Substitutions in an antibody Fv against a CFI-box-CTERM protein

The target is a CFI-box-CTERM domain-containing protein from Selenomonadaceae, possibly a single domain of it.

Target sequence: MGNDEVKTVAKDVLKNLNESQKENESEGCFITTAVCDSFNKPDDCYELTMFRHFRDNWLKNQPDGKELIKEYYNIAPKIVSTINKLPNASDIYMNIWLMYLKPCLKYIEANDNISCKNLYFKMVQDLKEKIV

Starting Fv, with VH and VL each numbered sequentially: VH: QVQLQQPGAELVKPGASVKVSCKASGYTFEDGFIYWVKQRPGQGLEWIGRIQPYMDKTNYNQKFKGKATLTVDKSSSTAYMQLSSLTSEDSAVYYCAIFQSLIPDGFDYWGQGTSVTVSS VL: DIVMTQSQKFMSTSVGDRVSVTCKASQNIEYNLAWYQQKPGQSPKALIYSDTKRFSGVPDRFTGSGSGTDFTLTISNVQSEDLAEYFCQQNYSQPTTFGAGTKLELK

Computed backbone of the complex, before any changes:
């Protein structure tokens, strides 16, 4: 997958976010946003753009996609708020990146959306069990 | 299969420096924090600092700032701790240790320790 | 810094007994307590993490209990190979800190 294709997709996603509704869903990558924030990356960084594109253009079109996204929205803010209260929050976010999000991003870049879905929601379940 | 190999002993003179190695195998080196711990004879354990090889980010116990310097060589999967301006108070066993859990709440694997003896 | 206090430096016990090693944190450490065993001339060996969870390969006679600030490592049916020093550790806040240790002596 070429870097230019990914950058073009990223620009299209940013444009769509500006034009689509923004009540409770365009910011709905709570865990991924928190990880990028812990690295001092902006909300329009490459990583967040790619994960939002994955959610909006592939995941929600899967048979279980809308239900998974709904479950994520119900629990992800609690996970983030709980981690943020801990003095070791930055360590936890580094571990989330290395164990889950970095490999997920590699799957997205390789067009292996199924592996990305499986690993991302394994991450959500693991965090739910250990943090909440 | 995680292993952390350290040299067994280092004999050094006061005022000199020593560089203790910790060679890691059995996991992806960039994925974990490497911690360094000091144990003087008959005394407890003190955390010196840690390094994250992916970010090359270090954190030191304030007590050891200026005494210890932590580095890594990613190509050889080796962490290093340099101790400077050695005194007899630096004579101790030094361990490297890692943690590979989502929540860093205990050290899974420890090196066998390097006995540093500072002697005239 | 968070102070980890092990009030007993030495404990005597007999094979088959039940012994409890205590550790107190100077503040709530929210599931970030680990226990280690160290035999003479050896590196520490992890026993317990997250207050109560055993590391792989640790016999079930080792039990972690407590929460918040008060923690206990219990060794049921003490064996001669359990003669060692036991340390608690918090990894809630930097600097991570250890208790001073409790040496378990047989007899």
């Amino acid at each position: 997958m070429g870097n230019d294709e990914v950058k073009t997709v990223a620009k299209d996603v940013l444009k769509n976010l500006n034009e689509s509704q923004k009540e409770n869903e365009s910011e709905g990558c709570f865990i991924t946003t928190a990880v990028c924030d812990s690295f001092n990356k902006p909300d329009d960084c490459y990583e967040l753009t790619m994960f939002r594109h994955f959610r909006d253009n592939w995941l929600k079109n899967q048979p279980d996609g809308k239900e998974l996204i709904k479950e994520y929205y119900n629990i992800a803010p609690k996970i983030v708020s709980t981690i943020n209260k801990l003095p070791n929050a930055s360590d936890i976010y580094m571990n989330i990146w290395l164990m889950y999000l970095k490999p997920c991003l590699k799957y997205i870049e390789a067009n292996d959306n199924i592996s990305c879905k499986n690993l991302y929601f394994k991450m959500v379940q693991d965090l739910k069990e250990k943090i909440v | 299969q995680v292993q952390l190999q350290q040299p067994g002993a280092e004999l050094v003179k006061p005022g000199a420096s020593v560089k203790v190695s910790c060679k890691a195998s059995g996991y992806t080196f960039e994925d974990g924090f490497i911690y360094w711990v000091k144990q003087r004879p008959g005394q407890g354990l003190e955390w010196i600092g840690r390094i994250q090889p992916y970010m090359d980010k270090t954190n030191y116990n304030q007590k050891f700032k200026g005494k210890a310097t932590l580095t890594v060589d990613k190509s050889s999967s080796t962490a290093y701790m340099q101790l400077s301006s050695l005194t007899s108070e630096d004579s101790a066993v030094y361990y490297c240790a890692i943690f590979q859990s989502l929540i860093p709440d205990g050290f899974d694997y420890w090196g066998q320790g390097t006995s540093v003896t500072v002697s005239s | 810094d968070i102070v980890m206090t092990q009030s007993q430096k030495f404990m005597s016990t007999s094979v088959g007994d039940r012994v409890s090693v205590t550790c107190k944190a100077s503040q709530n450490i929210e599931y970030n307590l680990a226990w280690y065993q160290q035999k003479p001339g050896q590196s520490p060996k992890a026993l317990i993490y997250s207050d109560t969870k055993r590391f792989s390969g640790v016999p079930d006679r080792f039990t972690g209990s407590g929460s918040g600030t008060d923690f206990t490592l219990t060794i049921s049916n003490v064996q001669s190979e359990d003669l060692a020093e036991y340390f608690c550790q918090q990894n809630y806040s930097q600097p991570t800190t250890f208790g001073a240790g409790t040496k378990l002596e047989l007899k």

All structures and outcomes here are computed rather than measured, and real binding may differ.

VH D31, in CDR-H1, only grazes target L98. What change in predicted affinity results from VH D31Y?

Prediction: Affinity falls. The variant cannot be placed on the target with confidence, so there are no new contacts to read. A small acidic side chain has become a bulky aromatic one, which may fit poorly at this edge, but the cause is uncertain. The starting design remains the parent, the design from which the next variant is made and against which it is judged.

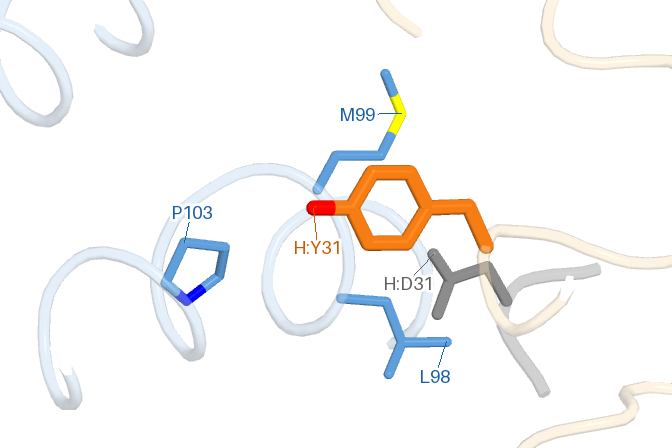
VH D31Y beside target L98, M99 and P103, with the old side chain in gray, the new one in orange and the target's residues in blue. Here and below, any dashes link polar atoms that lie close in one sampled model; the text goes by what most predictions agree on, which may be fewer bonds.

VH F33, also in CDR-H1, rests against target D91 and M94. How does VH F33L alter the way the binder recognises the target?

Prediction: Recognition worsens. Again no reliable arrangement of the complex emerges. Leucine is hydrophobic too, but it is smaller and lacks a flat face, so a reasonable inference is that this stretch of target helix suits the broad phenylalanine ring. VH F33 stays.

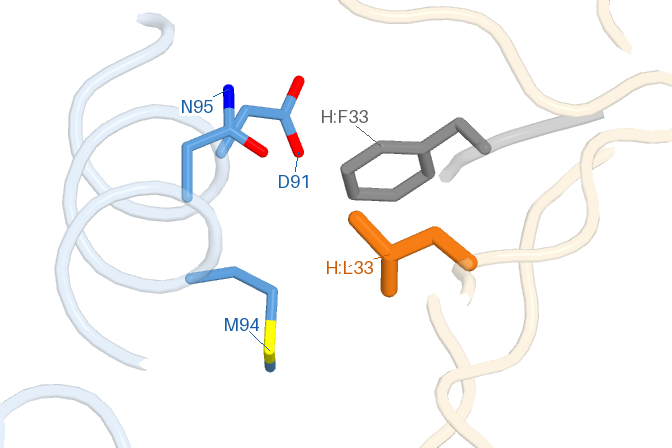
VH F33L with target D91, M94 and N95.

VL Y92, in CDR-L3, lies against P87 in a target loop. True or false: the VL Y92F variant is expected to bind less tightly than the parent.

Prediction: False; binding is roughly equal. Phenylalanine meets target P87 just as tyrosine does. Aromatic rings commonly stack on proline, and the ring is what these two residues share, so the hydroxyl seems to add little. With no gain, the parent keeps its tyrosine.

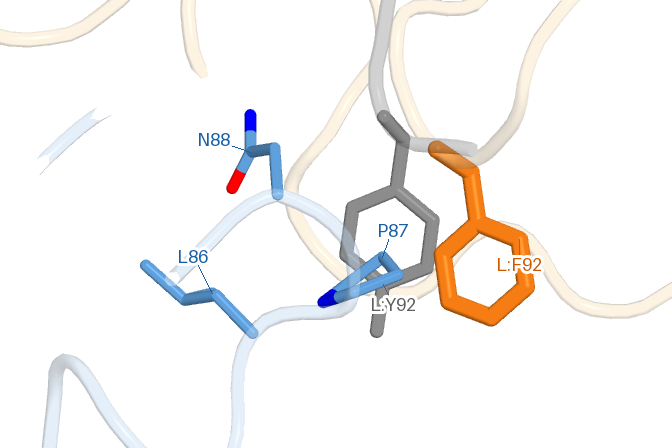
VL Y92F with target L86, P87 and N88.

VH F99, in CDR-H3, has no consistent contact with the target. If VH F99S went into the binder, would the modelled complex be more or less stable?

Prediction: Far more stable. Serine has no consistent contact either, so contacts do not explain the gain. One possibility is that removing a bulky ring near the base of CDR-H3 lets the loop settle into a shape that better suits the target. A residue can evidently matter without touching the other protein. This variant becomes the parent.

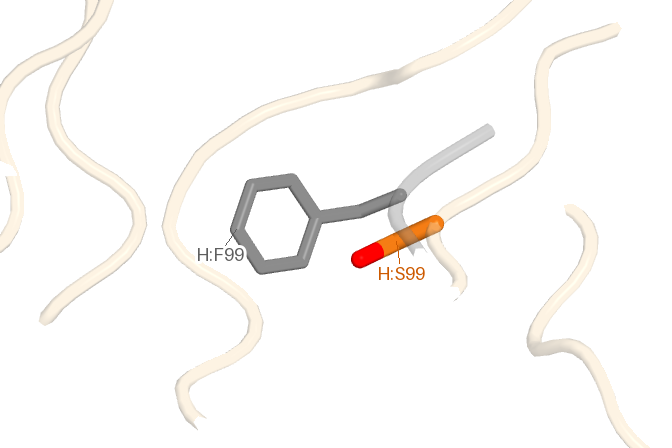
VH F99S, with no target residue near enough to be drawn.

VL N32, in CDR-L1, makes only glancing contact with target N88. Does VL N32F undermine what the parent already does well against the target?

Prediction: No, it builds on it. The phenylalanine lies against target L86 and N88, and the backbone of VL N91 gains a hydrogen bond to target N88 that the parent lacks. The larger, nonpolar side chain probably helps by reaching a leucine that asparagine leaves untouched, and it may steady the neighbouring contacts as well. VL N32F is carried forward alongside VH F99S.

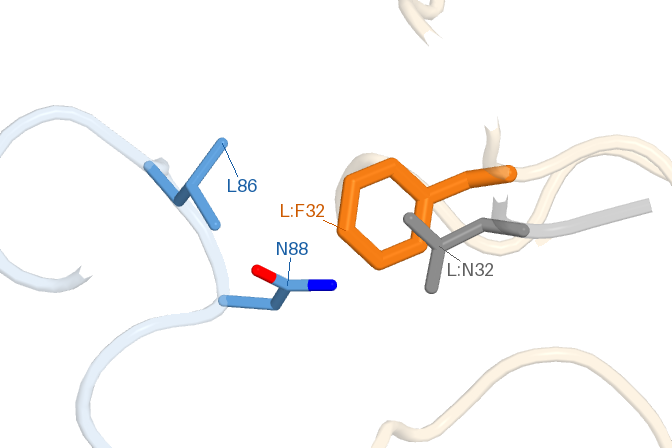
VL N32F with target L86 and N88.

VL F32 now sits against target L86 and N88. If VL F32Y were made, would you expect a stronger or weaker binder?

Prediction: Neither; it is comparable to the parent. Tyrosine touches target P87 and N88 and forms a hydrogen bond to N88, but gives up L86. Elsewhere, the backbone bond from VL N91 to target N88 disappears, as do the contact of VL S93 with target P87 and a salt bridge that the parent makes between VH D31 and target K102. The new hydrogen bond appears to be a trade rather than a net gain. VL F32 is kept.

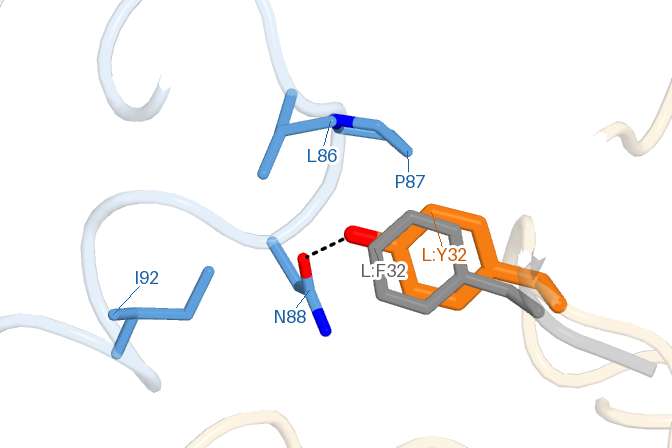
VL F32Y with target L86, P87, N88 and I92.

VH L102, in CDR-H3, makes a backbone hydrogen bond to target N95 and nestles among target N95, I96, M99, Y100, L127 and K130. Describe the change in predicted affinity resulting from VH L102V.

Prediction: Affinity rises. Valine keeps the backbone bond and all those neighbours except K130, which now forms a hydrogen bond with VH S101. VH F33 picks up target N95, and VH Q52 picks up target L98. There are losses too: the backbone bond from VH S101 to target N95, the salt bridge from VH D31 to target K102, and the contact of VL F32 with target N88. The shorter side chain may fit this largely hydrophobic pocket more comfortably and let the surrounding loops seat themselves better. The variant becomes the parent.

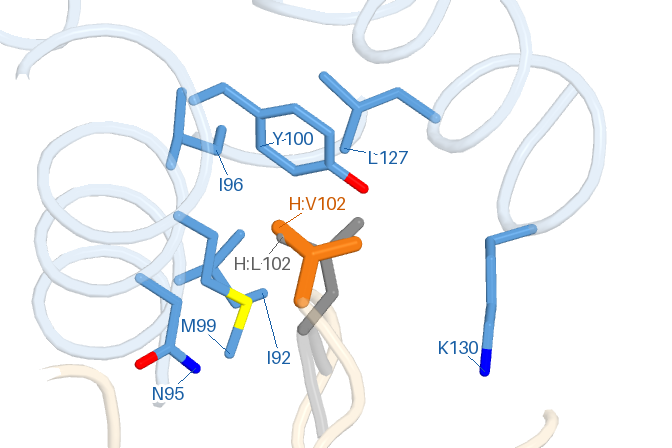
VH L102V among target I92, N95, I96, M99, Y100, L127 and K130.

VH Y54, in CDR-H2, leans on target L98 and K102. How does VH Y54A alter the way the binder recognises the target?

Prediction: Recognition is essentially unchanged. Alanine still reaches target L98 but not K102. VH K57 comes to rest on target M94, while VH F33 loses target N95. The ring therefore seems dispensable, perhaps because the loop makes up for it with another contact. The parent retains VH Y54.

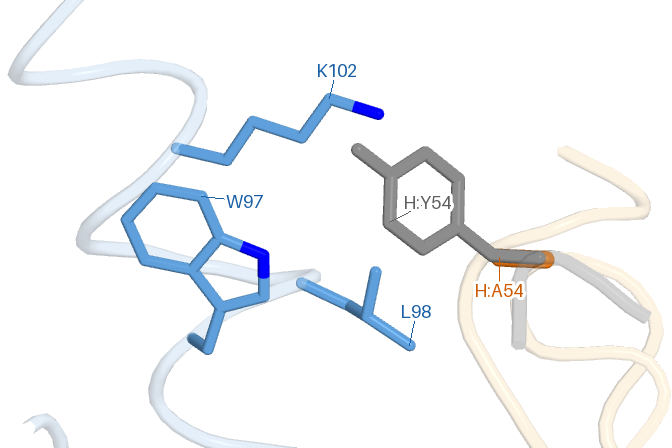
VH Y54A with target W97, L98 and K102.

VH D105, in CDR-H3, forms a salt bridge with target K130. True or false: the VH D105R variant is expected to bind less tightly than the parent.

Prediction: True, it binds less tightly. Arginine finds no lasting partner on the target. VH F33 also loses target D91 and N95, and VH Q52 loses target M94. Other contacts appear without making up the deficit: VH D31 pairs with target K102, the VH S101 backbone bonds to target N95, and VH P104 touches target N88. The likely cause is the charge reversal, which removes a salt bridge and puts a positive group near a lysine. The aspartate stays.

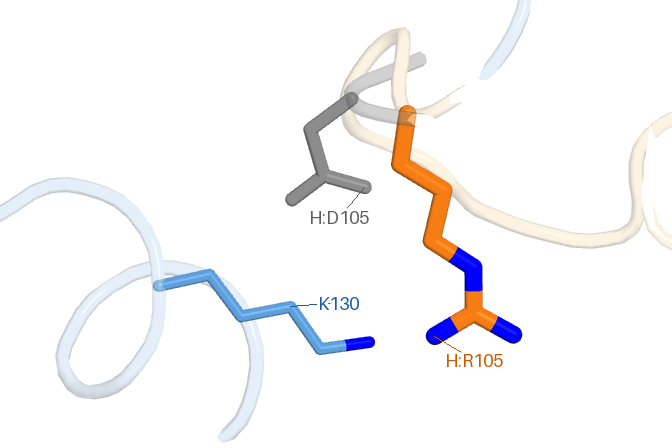
VH D105R with target K130.

VH R50, in CDR-H2, forms a salt bridge with target D91. If VH R50K went into the binder, would the modelled complex be more or less stable?

Prediction: About equally stable. Lysine preserves the salt bridge, although VH F33 slips away from target M94 and N95, and VH Q52 from target L98. This suggests that the positive charge matters more than which side chain delivers it. The parent continues with arginine.

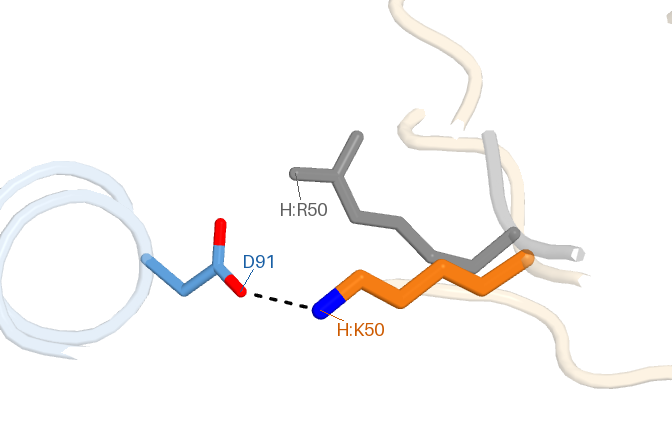
VH R50K with target D91.

Return to VH Y54, which lies against target L98 and K102. Does VH Y54L undermine what the parent already does well against the target?

Prediction: Yes, it undermines it. Leucine touches target K102 but misses L98. VH P104 gains target N88 and I92, while VH F33 loses target N95 and VL Q94 loses its hydrogen bond to target D91. Size alone cannot be the reason, since the smaller alanine is tolerated. Tyrosine and alanine both keep the contact with target L98, so leucine's branched shape may simply sit poorly there. The substitution is dropped.

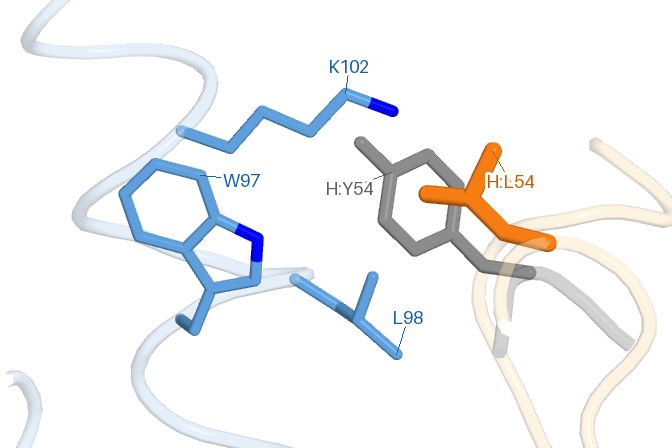
VH Y54L with target W97, L98 and K102.

Consider again VL Y92, whose ring rests on target P87. If VL Y92N were made, would you expect a stronger or weaker binder?

Prediction: Weaker. Asparagine only brushes target P87 and N88. VL F32 regains target N88, but VL S93 loses target P87, VL Q94 loses its bond to target D91, and VH F33 loses target N95. Since phenylalanine serves as well as tyrosine here, the missing aromatic surface is the likeliest explanation. VL Y92 remains.

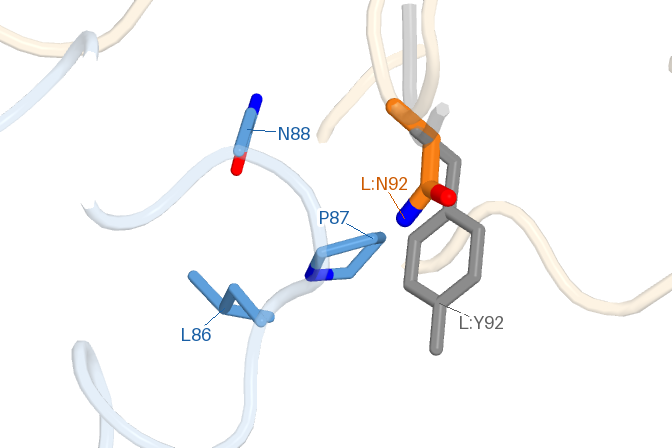
VL Y92N with target L86, P87 and N88.

VH V102 bonds through its backbone to target N95 and is surrounded by target N95, I96, M99, Y100 and L127. What change in predicted affinity results from VH V102I?

Prediction: Affinity falls. Isoleucine keeps the backbone bond and the contacts with target I96, M99, Y100 and L127, but it no longer fits snugly against N95, and the bond from VL Q94 to target D91 is lost. Leucine and isoleucine are each one carbon larger than valine, and each fares worse than it does, which points to a pocket with limited room. Valine is retained.

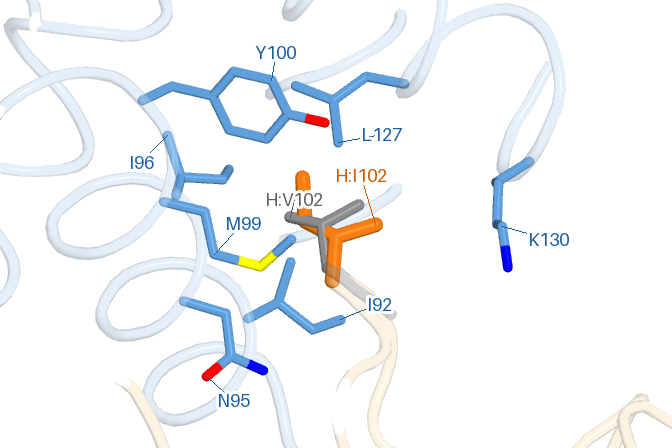
VH V102I among target I92, N95, I96, M99, Y100, L127 and K130.

VH E30, in CDR-H1, has only a slight contact with target L98. How does VH E30Y alter the way the binder recognises the target?

Prediction: Recognition worsens. Tyrosine comes no closer to a firm contact with target L98. VH P104 gains target I92, but VH F33 loses target M94 and N95, and VL Q94 loses its bond to target D91. The local contacts say little about why. The added bulk may disturb CDR-H1, or the negative charge may be useful near target K102. The parent keeps VH E30.

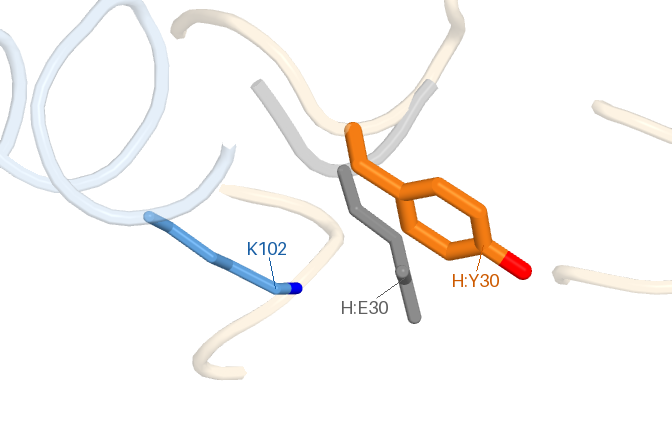
VH E30Y with target K102.

The best design overall carries VH F99S, VL N32F and VH L102V. It is predicted to bind far better than the starting Fv, and its interface is modelled with confidence.

Final Fv: VH: QVQLQQPGAELVKPGASVKVSCKASGYTFEDGFIYWVKQRPGQGLEWIGRIQPYMDKTNYNQKFKGKATLTVDKSSSTAYMQLSSLTSEDSAVYYCAISQSVIPDGFDYWGQGTSVTVSS VL: DIVMTQSQKFMSTSVGDRVSVTCKASQNIEYFLAWYQQKPGQSPKALIYSDTKRFSGVPDRFTGSGSGTDFTLTISNVQSEDLAEYFCQQNYSQPTTFGAGTKLELK

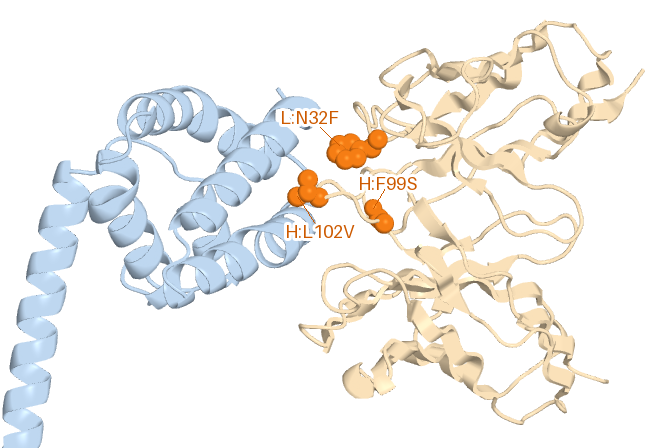
The whole final complex, with the target in pale blue, the binder in pale orange and the side chains that differ from the start as orange spheres.

What, then, does this target want from a binder? At the centre, the predictions favor a compact hydrophobic side chain, valine at VH 102, set among target I96, M99, Y100 and L127, with its backbone bonded to target N95. Beside it, VH I103 covers target I92, K130 and I131, though no variant probes that position. They also favor serine over phenylalanine at VH 99, away from direct contact.

Around that centre, the predictions favor complementary charges: arginine or lysine at VH 50 for target D91, and aspartate at VH 105 for target K130. VL Q94 and VH S101 add hydrogen bonds to those two target residues, respectively. Aromatic rings are favored at VH 33, against target D91, M94 and N95, and at VL 32 and VL 92, along the target loop from L86 to N88. At both VL positions, phenylalanine and tyrosine do about equally well. VH 54 accepts tyrosine or alanine, each touching target L98.

The predictions argue against going larger than valine at VH 102, reversing the charge at VH 105, putting leucine at VH 33 or VH 54, using asparagine at VL 32 or VL 92, and replacing the acidic residues at VH 30 or VH 31 with tyrosine.